Target, an RNA demethylase from an unclassified Caudoviricetes virus: MPERSPLSEIFCRNTTIAAMERALGVSNIDPKHVDCWANRYRVGERIAPHRDSSGSVQFIVCLKAPIDLTSGGILHLKVADALFPCPLTPGDALLWEATSIEHWTTPLVATQHEPTPERITLVGRYYL

Starting binder, a nanobody numbered sequentially along its chain: QVQLVESGGGLVRTGGSLRLSCAASGSNLLKSNVKWYRQAPGLQREWIATIYPGGNAFYASSVEGRFTGSRENEETVYLYLNNLEPEDTAVYYCEVTPSYSIDFYWGQGTQVTVSS

Structure prediction before any mutation:
Amino acid sequence: MPERSPLSEIFCRNTTIAAMERALGVSNIDPKHVDCWANRYRVGERIAPHRDSSGSVQFIVCLKAPIDLTSGGILHLKVADALFPCPLTPGDALLWEATSIEHWTTPLVATQHEPTPERITLVGRYYL
Amino acid sequence: QVQLVESGGGLVRTGGSLRLSCAASGSNLLKSNVKWYRQAPGLQREWIATIYPGGNAFYASSVEGRFTGSRENEETVYLYLNNLEPEDTAVYYCEVTPSYSIDFYWGQGTQVTVSS
């Protein structure tokens, strides 16, 4: 069972579950089977290309992003042979099939304008 | 309330190996993001590894191939340091982000010293 927390209030509440069910064309998402966490990325951090090891759907919400695209931290999805760079801004959300979609981020890079860039995402992983 | 203790540091010769531990209470590390950082004297703190629930792990290029993170159980994760070089000398820290939390917790660090 998800604990009561700011993240469970976001990812497990009835309105979120209903929106996810509508988007996925299902009626059986169980909020007890939702994992939630936050990620904070700092200078030098990246995620190498991979597929998630578990879950049916990954839903992320961007809370903070670098000011400039040259600071990196850009999510990329590879769907079939097509590449989708996803430079999310605060408030943007994205979902994808957790185990089937290859994805990665480019490294965060310090610049003169942005010496300490950050990326913060809130994540819900749903199991169908 | 999450409490973290890093351990396993020490003095080792070039080419040697160490196993660092991050031990937690108040959090299930199998469901937490665990990150490793290090800080050498006079340098900025450097990200070296992220280990996600479910087994995916990611490494800085400076350590990839030599360092391996693993999850042991709900209370402990490890970082295996192989083929150590003097440039790996630093205090090593784990950072934990528990499930359902927006808080990020750090341990006190463990010193690794690699001699020629």
């Amino acid at each position: 069972m998800p604990e009561r927390s700011p993240l469970s209030e976001i990812f497990c509440r009835n309105t979120t579950i209903a929106a996810m069910e509508r988007a996925l064309g299902v009626s059986n998402i169980d909020p007890k089977h939702v994992d939630c966490w936050a990620n904070r990325y700092r200078v030098g951090e990246r995620i190498a290309p991979h597929r998630d090891s578990s879950g049916s759907v990954q839903f992320i919400v961007c809370l903070k992003a670098p000011i400039d695209l040259t600071s990196g931290g850009i999510l990329h999805l590879k769907v079939a042979d097509a590449l989708f760079p996803c430079p999310l801004t605060p408030g943007d959300a994205l979902l994808w099939e957790a185990t089937s979609i290859e994805h990665w981020t480019t490294p965060l890079v310090a610049t003169q304008h942005e010496p300490t860039p950050e990326r913060i995402t809130l994540v819900g992983r749903y199991y169908l | 309330q999450v409490q973290l203790v890093e351990s396993g540091g020490g003095l080792v010769r070039t080419g040697g190996s160490l196993r660092l531990s991050c031990a937690a209470s108040g959090s299930n590390l199998l469901k937490s993001n665990v990150k490793w950082y290090r800080q050498a004297p006079g340098l900025q703190r450097e990200w070296i590894a992220t280990i996600y629930p479910g087994g995916n792990a990611f490494y800085a290029s400076s350590v990839e191939g030599r360092f391996t993170g693993s999850r042991e159980n709900e209370e402990t994760v490890y970082l295996y340091l192989n083929n150590l070089e003097p440039e790996d000398t630093a205090v090593y820290y784990c950072e934990v982000t528990p499930s359902y939390s927006i808080d990020f917790y750090w341990g006190q660090g463990t010193q690794v010293t690699v001699s020629s």

The site centered on the target's V34–Y41 strand and the following loop through S54, with an N-terminal helix alongside. All structures and binding changes were predicted by computation, not measured. Each round was compared with the parent, the best design up to that point.

## Round 1

N33→I replaced a CDR1 residue that hydrogen-bonded to target N39 and the A38 backbone. The predicted effect on binding was favorable, and the substitution was kept. I33 gave up both bonds and packed on target W37, suggesting that nonpolar contact was worth more here.

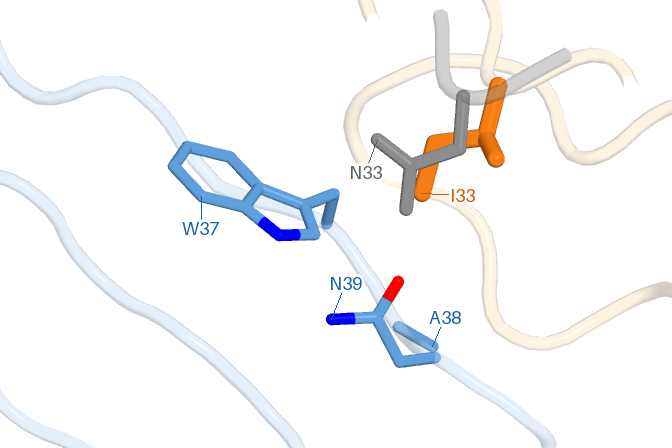
N33→I beside target W37, A38 and N39, with the old side chain gray, the new one orange and target residues blue. Throughout, dashed lines are the polar contacts of just the one model drawn; the text goes by what most predictions agree on, which may be fewer bonds.

## Round 2

G54→F/F58→I altered two CDR2 residues: G54 grazed target S53, and F58 packed on target I47, A48 and H50. Predicted affinity fell sharply, and the pair was dropped. No reliable pose emerged, and neither added bulk at 54 nor the lost ring at 58 could be singled out.

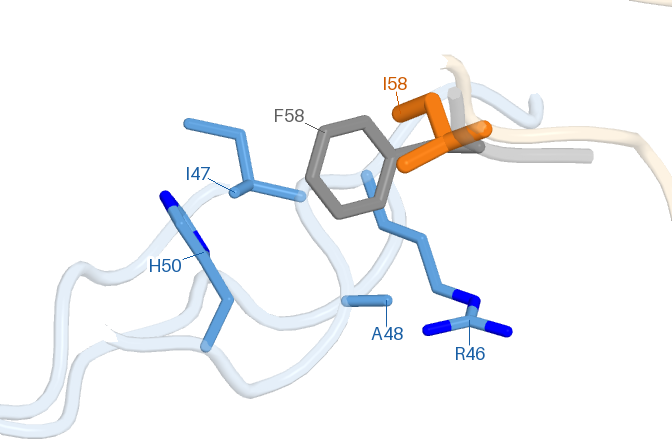
F58→I near target R46, I47, A48 and H50.

## Round 3

F58→Y added a hydroxyl to the ring lying against target I47, A48 and H50. The result was much poorer modelled binding, so the parent stood. Y58 hydrogen-bonded to target H50 but left A48, and binder W47 and E64 lost their contacts with target R46. Accommodating the hydroxyl probably disturbed the fit along this loop.

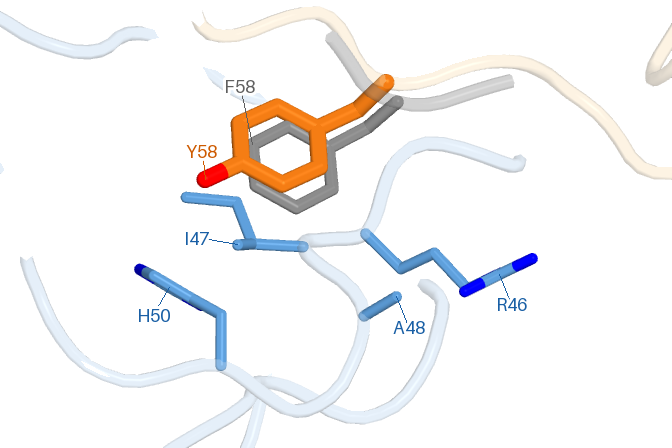
F58→Y near target R46, I47, A48 and H50.

## Round 4

T50→Y enlarged a CDR2 residue that only brushed target E45. The prediction was strongly unfavorable, and the variant was discarded. The binder adopted a different pose, with Y50 packing on target L83 and P85 and hydrogen-bonding to the L83 backbone. The original interface may have lacked room for the ring.

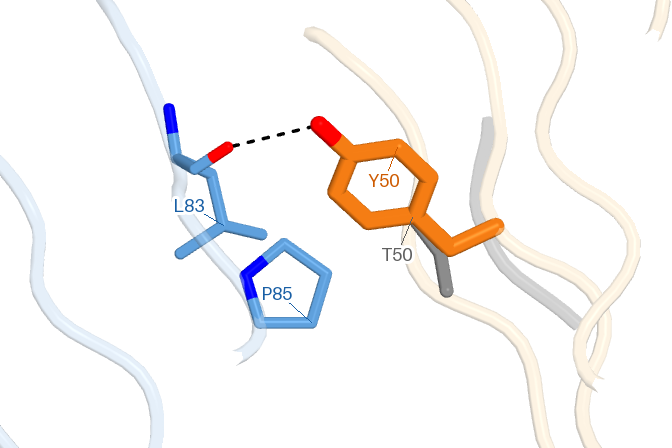
T50→Y near target L83 and P85, with the old binder laid onto the new pose.

## Round 5

T50→V exchanged the hydroxyl of the same threonine, near target E45, for a methyl. Computed affinity dropped steeply, and T50 stayed. The complex could not be modelled with confidence. Because valine matches threonine in size, the hydroxyl itself probably mattered beside the target's carboxylate.

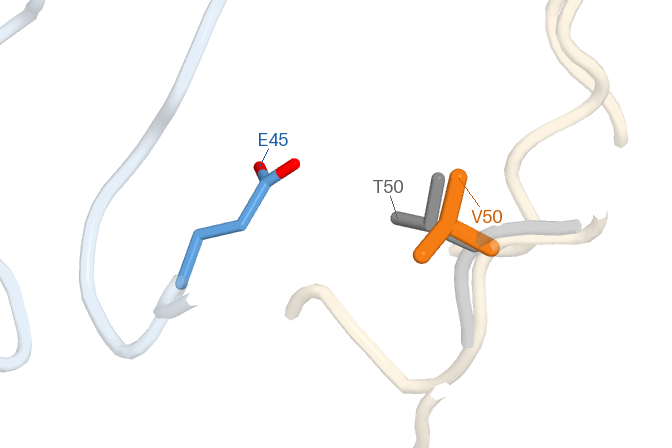
T50→V near target E45, with the variant laid onto the earlier pose.

## Round 6

N56→A/Y100→K changed CDR2 and CDR3 together. N56 lightly touched target H50, R51 and S53, while Y100 packed on target C36 and hydrogen-bonded to S5, V34 and C36. Poorer binding was predicted, and the pair was set aside. A56 made no stable contact, and K100 kept all but the V34 bond. Either substitution could have caused the decline.

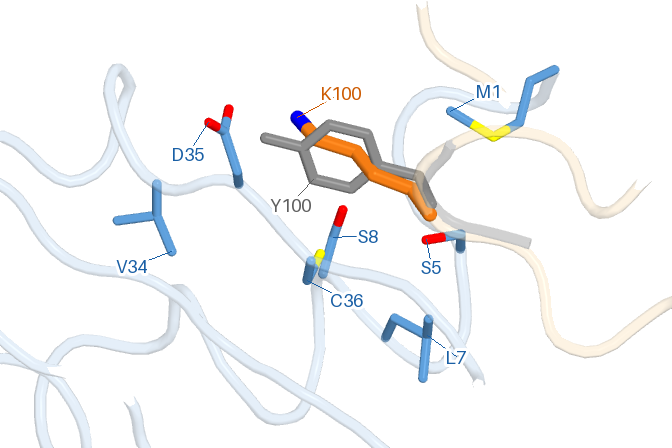
Y100→K near target S5, V34, D35 and C36.

## Round 7

F58→L/Y100→S replaced the aromatic residues that packed on target I47, A48 and H50 and on target C36, respectively. The predicted effect was highly unfavorable, and the parent was retained. No dependable pose was found. Smaller side chains plausibly weakened both patches, but their contributions were not separated.

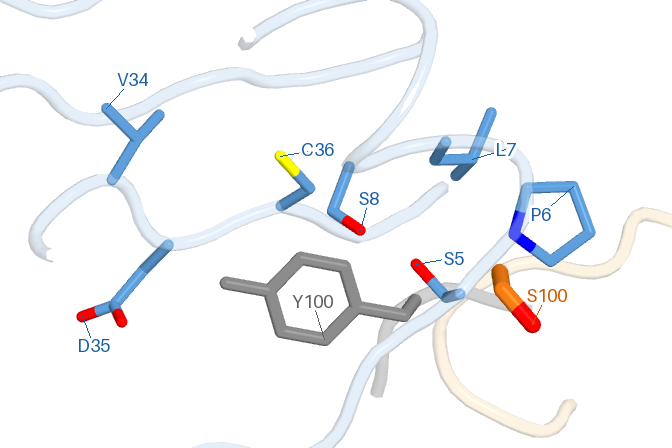
Y100→S near target S5, S8, V34 and C36.

## Round 8

N56→D placed a charge where asparagine had grazed target H50, R51 and S53. Predicted affinity rose, and D56 entered the parent. It hydrogen-bonded to both the side chain and backbone of target S53, while binder I33 gained packing on target N39. These contacts apparently outweighed the like charge of nearby target D52.

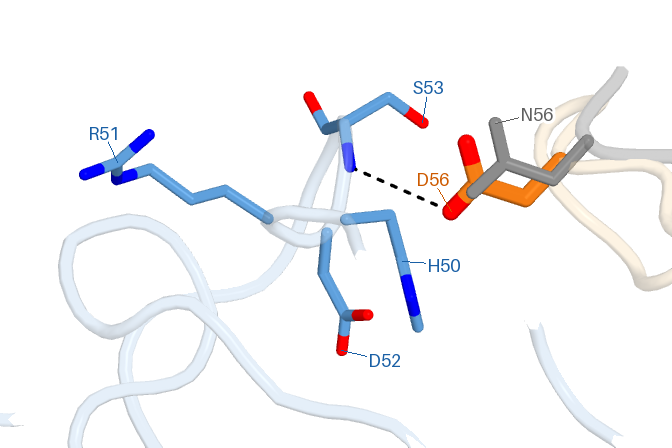
N56→D near target H50, R51, D52 and S53.

## Round 9

Y100→F removed the hydroxyl from a ring that packed on target S8 and C36 and hydrogen-bonded to the V34 backbone. The model indicated improved binding, and F100 was carried forward.

The V34 bond disappeared, but the backbone pairing with target C36 held and packing extended to target P2, C12 and D35. Binder K31 and P53 also engaged target W37, and binder K35 bonded to target N39 as binder Y52 lost its packing there. The less polar ring probably settled more fully between helix and strand.

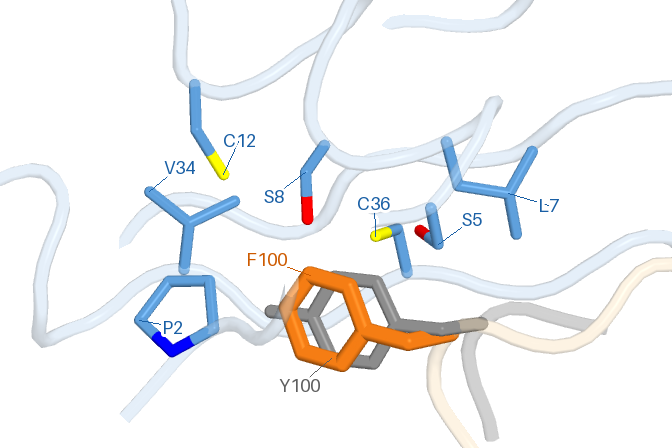
Y100→F near target P2, S8, C12, V34 and C36.

## Round 10

D56→T/F58→W replaced both the aspartate bonded to target S53 and the ring on target I47, A48 and H50. The prediction was markedly unfavorable, and neither was kept. The variant had no trustworthy pose. Lost hydrogen bonds, an oversized indole or both might have been responsible.

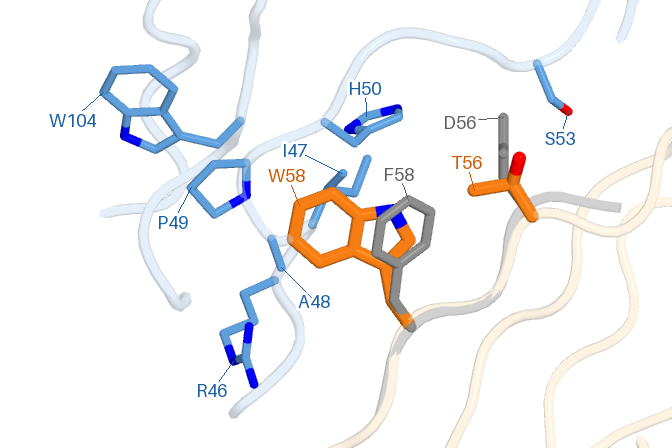
D56→T/F58→W near target I47, A48, H50 and S53, with the variant laid onto the earlier pose.

## Round 11

F104→Y added a hydroxyl to a CDR3 ring packed on target A38 and R40. Computed affinity was essentially flat, so F104 remained. Y104 packed on R40 alone, and binder S99 gained contact with target W37. The hydroxyl found no bonding partner on the target, which may explain its lack of benefit.

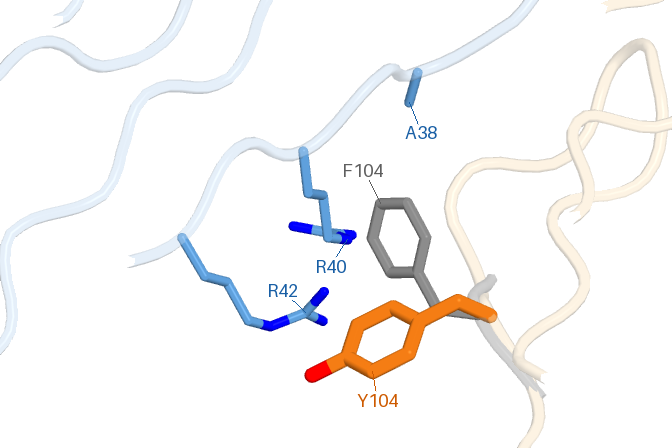
F104→Y near target A38, R40 and R42.

## Round 12

D56→N restored the original amide in place of the carboxylate bonded to target S53. Modelled binding weakened, and D56 was retained. N56 merely skimmed target H50, R51 and D52. Binder K31 lost its bond to target W37, although binder Y52 regained packing on target N39. As in round 8, the S53 bonds seemed to be worth the nearby repulsion.

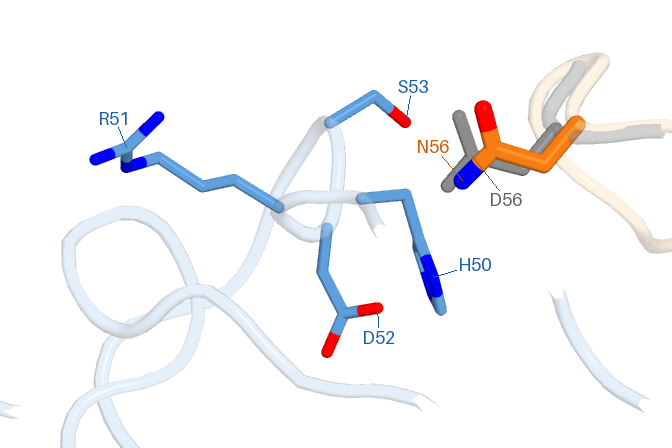
D56→N near target H50, R51, D52 and S53.

## Round 13

Y59→F/T97→Y altered a CDR2 residue whose backbone bonded to target R46 and a CDR3 residue in slight contact with target W37 and A38. The predicted effect was favorable, and both joined the parent. F59 kept the backbone bond, while Y97 packed on target N39 and R40 and hydrogen-bonded to the R40 backbone. The new contacts pointed to Y97, but neither substitution was tested alone.

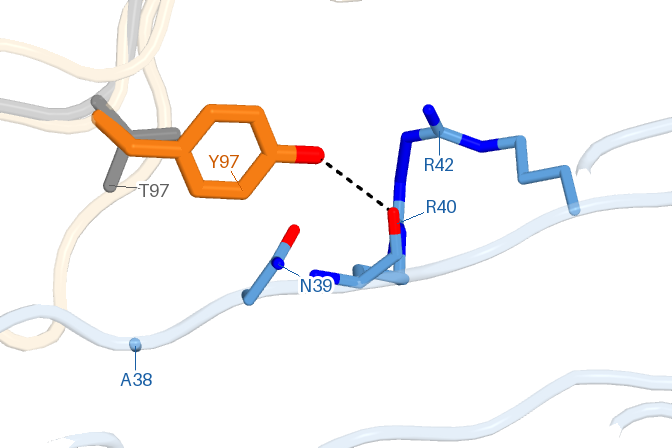
T97→Y near target A38, N39, R40 and R42.

## Round 14

S99→V replaced a CDR3 serine hydrogen-bonded to target D35. Predicted affinity hardly moved, and the parent was unchanged. V99 packed on target D35 and W37, and binder K31 formed a salt bridge with D35, but binder F100 lost contact with target S8 and C12. The gains and losses appeared to cancel.

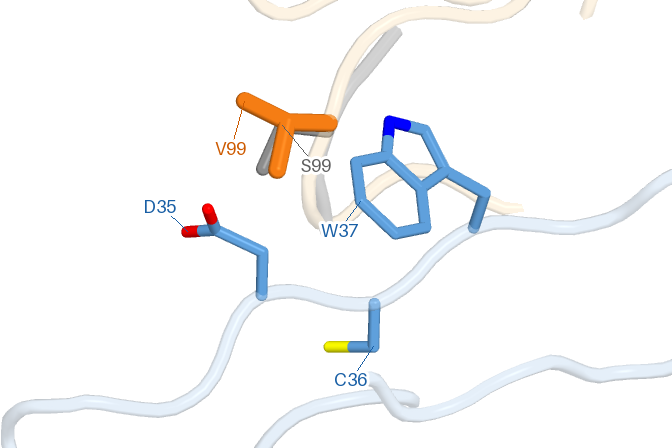
S99→V near target D35, C36 and W37.

## Round 15

F104→M put a flexible chain in place of the ring on target A38 and R40. Binding was predicted to be about the same, and the substitution was not adopted. Like tyrosine, methionine kept only the R40 contact, suggesting that this position needed no particular ring.

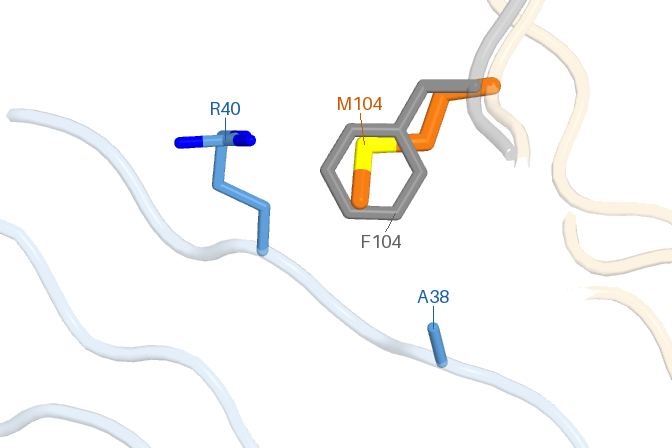
F104→M near target A38 and R40.

## Round 16

T50→Y was tested again, now in a parent whose T50 hydrogen-bonded to target E45. The computed effect was severely unfavorable, and T50 was kept. No convincing pose was obtained. Together with rounds 4 and 5, this suggested that the position needed a small side chain with a hydroxyl.

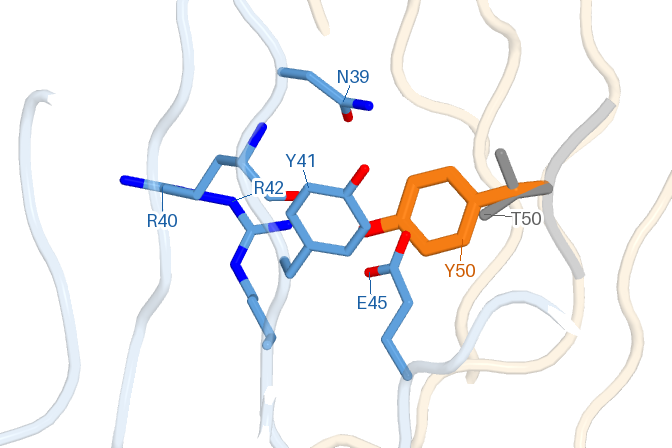
T50→Y near target N39, R40, R42 and E45, with the variant laid onto the earlier pose.

## Round 17

I33→Q introduced an amide where isoleucine packed on target W37 and N39. Predicted affinity went far down, and I33 stayed. Q33 hydrogen-bonded to N39 but lost the packing. Binder Y52 and S99 gained contacts along the strand, while binder K31 lost its bond to target W37 and binder K35 lost its N39 bond and its packing on target E45. As in round 1, nonpolar contact appeared to suit this spot better than an amide.

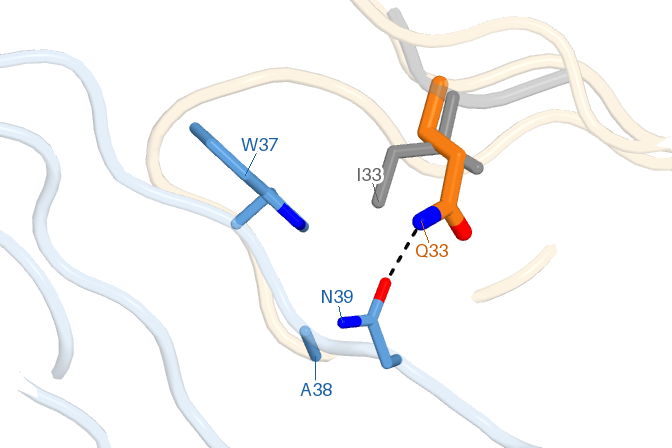
I33→Q near target W37, A38 and N39.

## Final design and target preferences

The best design came from round 13 and carried N33→I/N56→D/Y59→F/T97→Y/Y100→F. It had a confidently modelled interface and was predicted to bind far better than the starting nanobody.

Final sequence: QVQLVESGGGLVRTGGSLRLSCAASGSNLLKSIVKWYRQAPGLQREWIATIYPGGDAFFASSVEGRFTGSRENEETVYLYLNNLEPEDTAVYYCEVYPSFSIDFYWGQGTQVTVSS

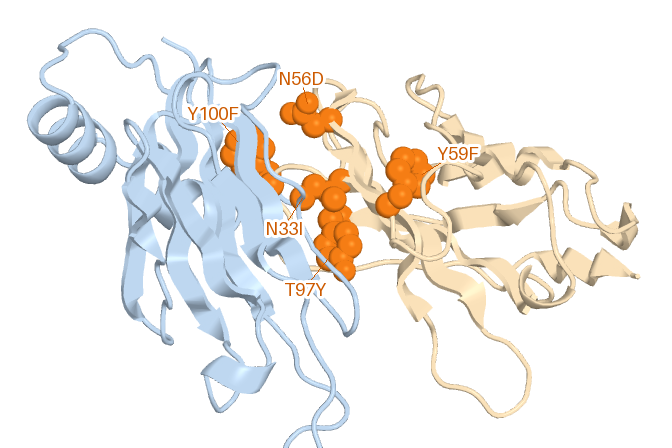
The final complex, with the target pale blue, the binder pale orange and side chains that differ from the start as orange spheres.

The predictions favored nonpolar side chains at three binder positions: isoleucine at 33 on target W37, phenylalanine at 58 on target I47, A48 and H50, and phenylalanine at 100 between the target's helix and C36. They favored polar groups at two others: threonine at 50 for target E45 and aspartate at 56 for target S53. Tyrosine at 97 covered target N39 and R40, although its benefit was seen only together with F59.

Binder K35, E64 and E95 formed salt bridges with target E45, R46 and R42, respectively, but were never varied. Positions 99 and 104 tolerated the alternatives tried without predicted gain. The predictions argued against amides at 33, tyrosine or valine at 50, and a ring hydroxyl at 58 or 100. Every variant that replaced F58 fared far worse in the model, though only tyrosine was tested alone.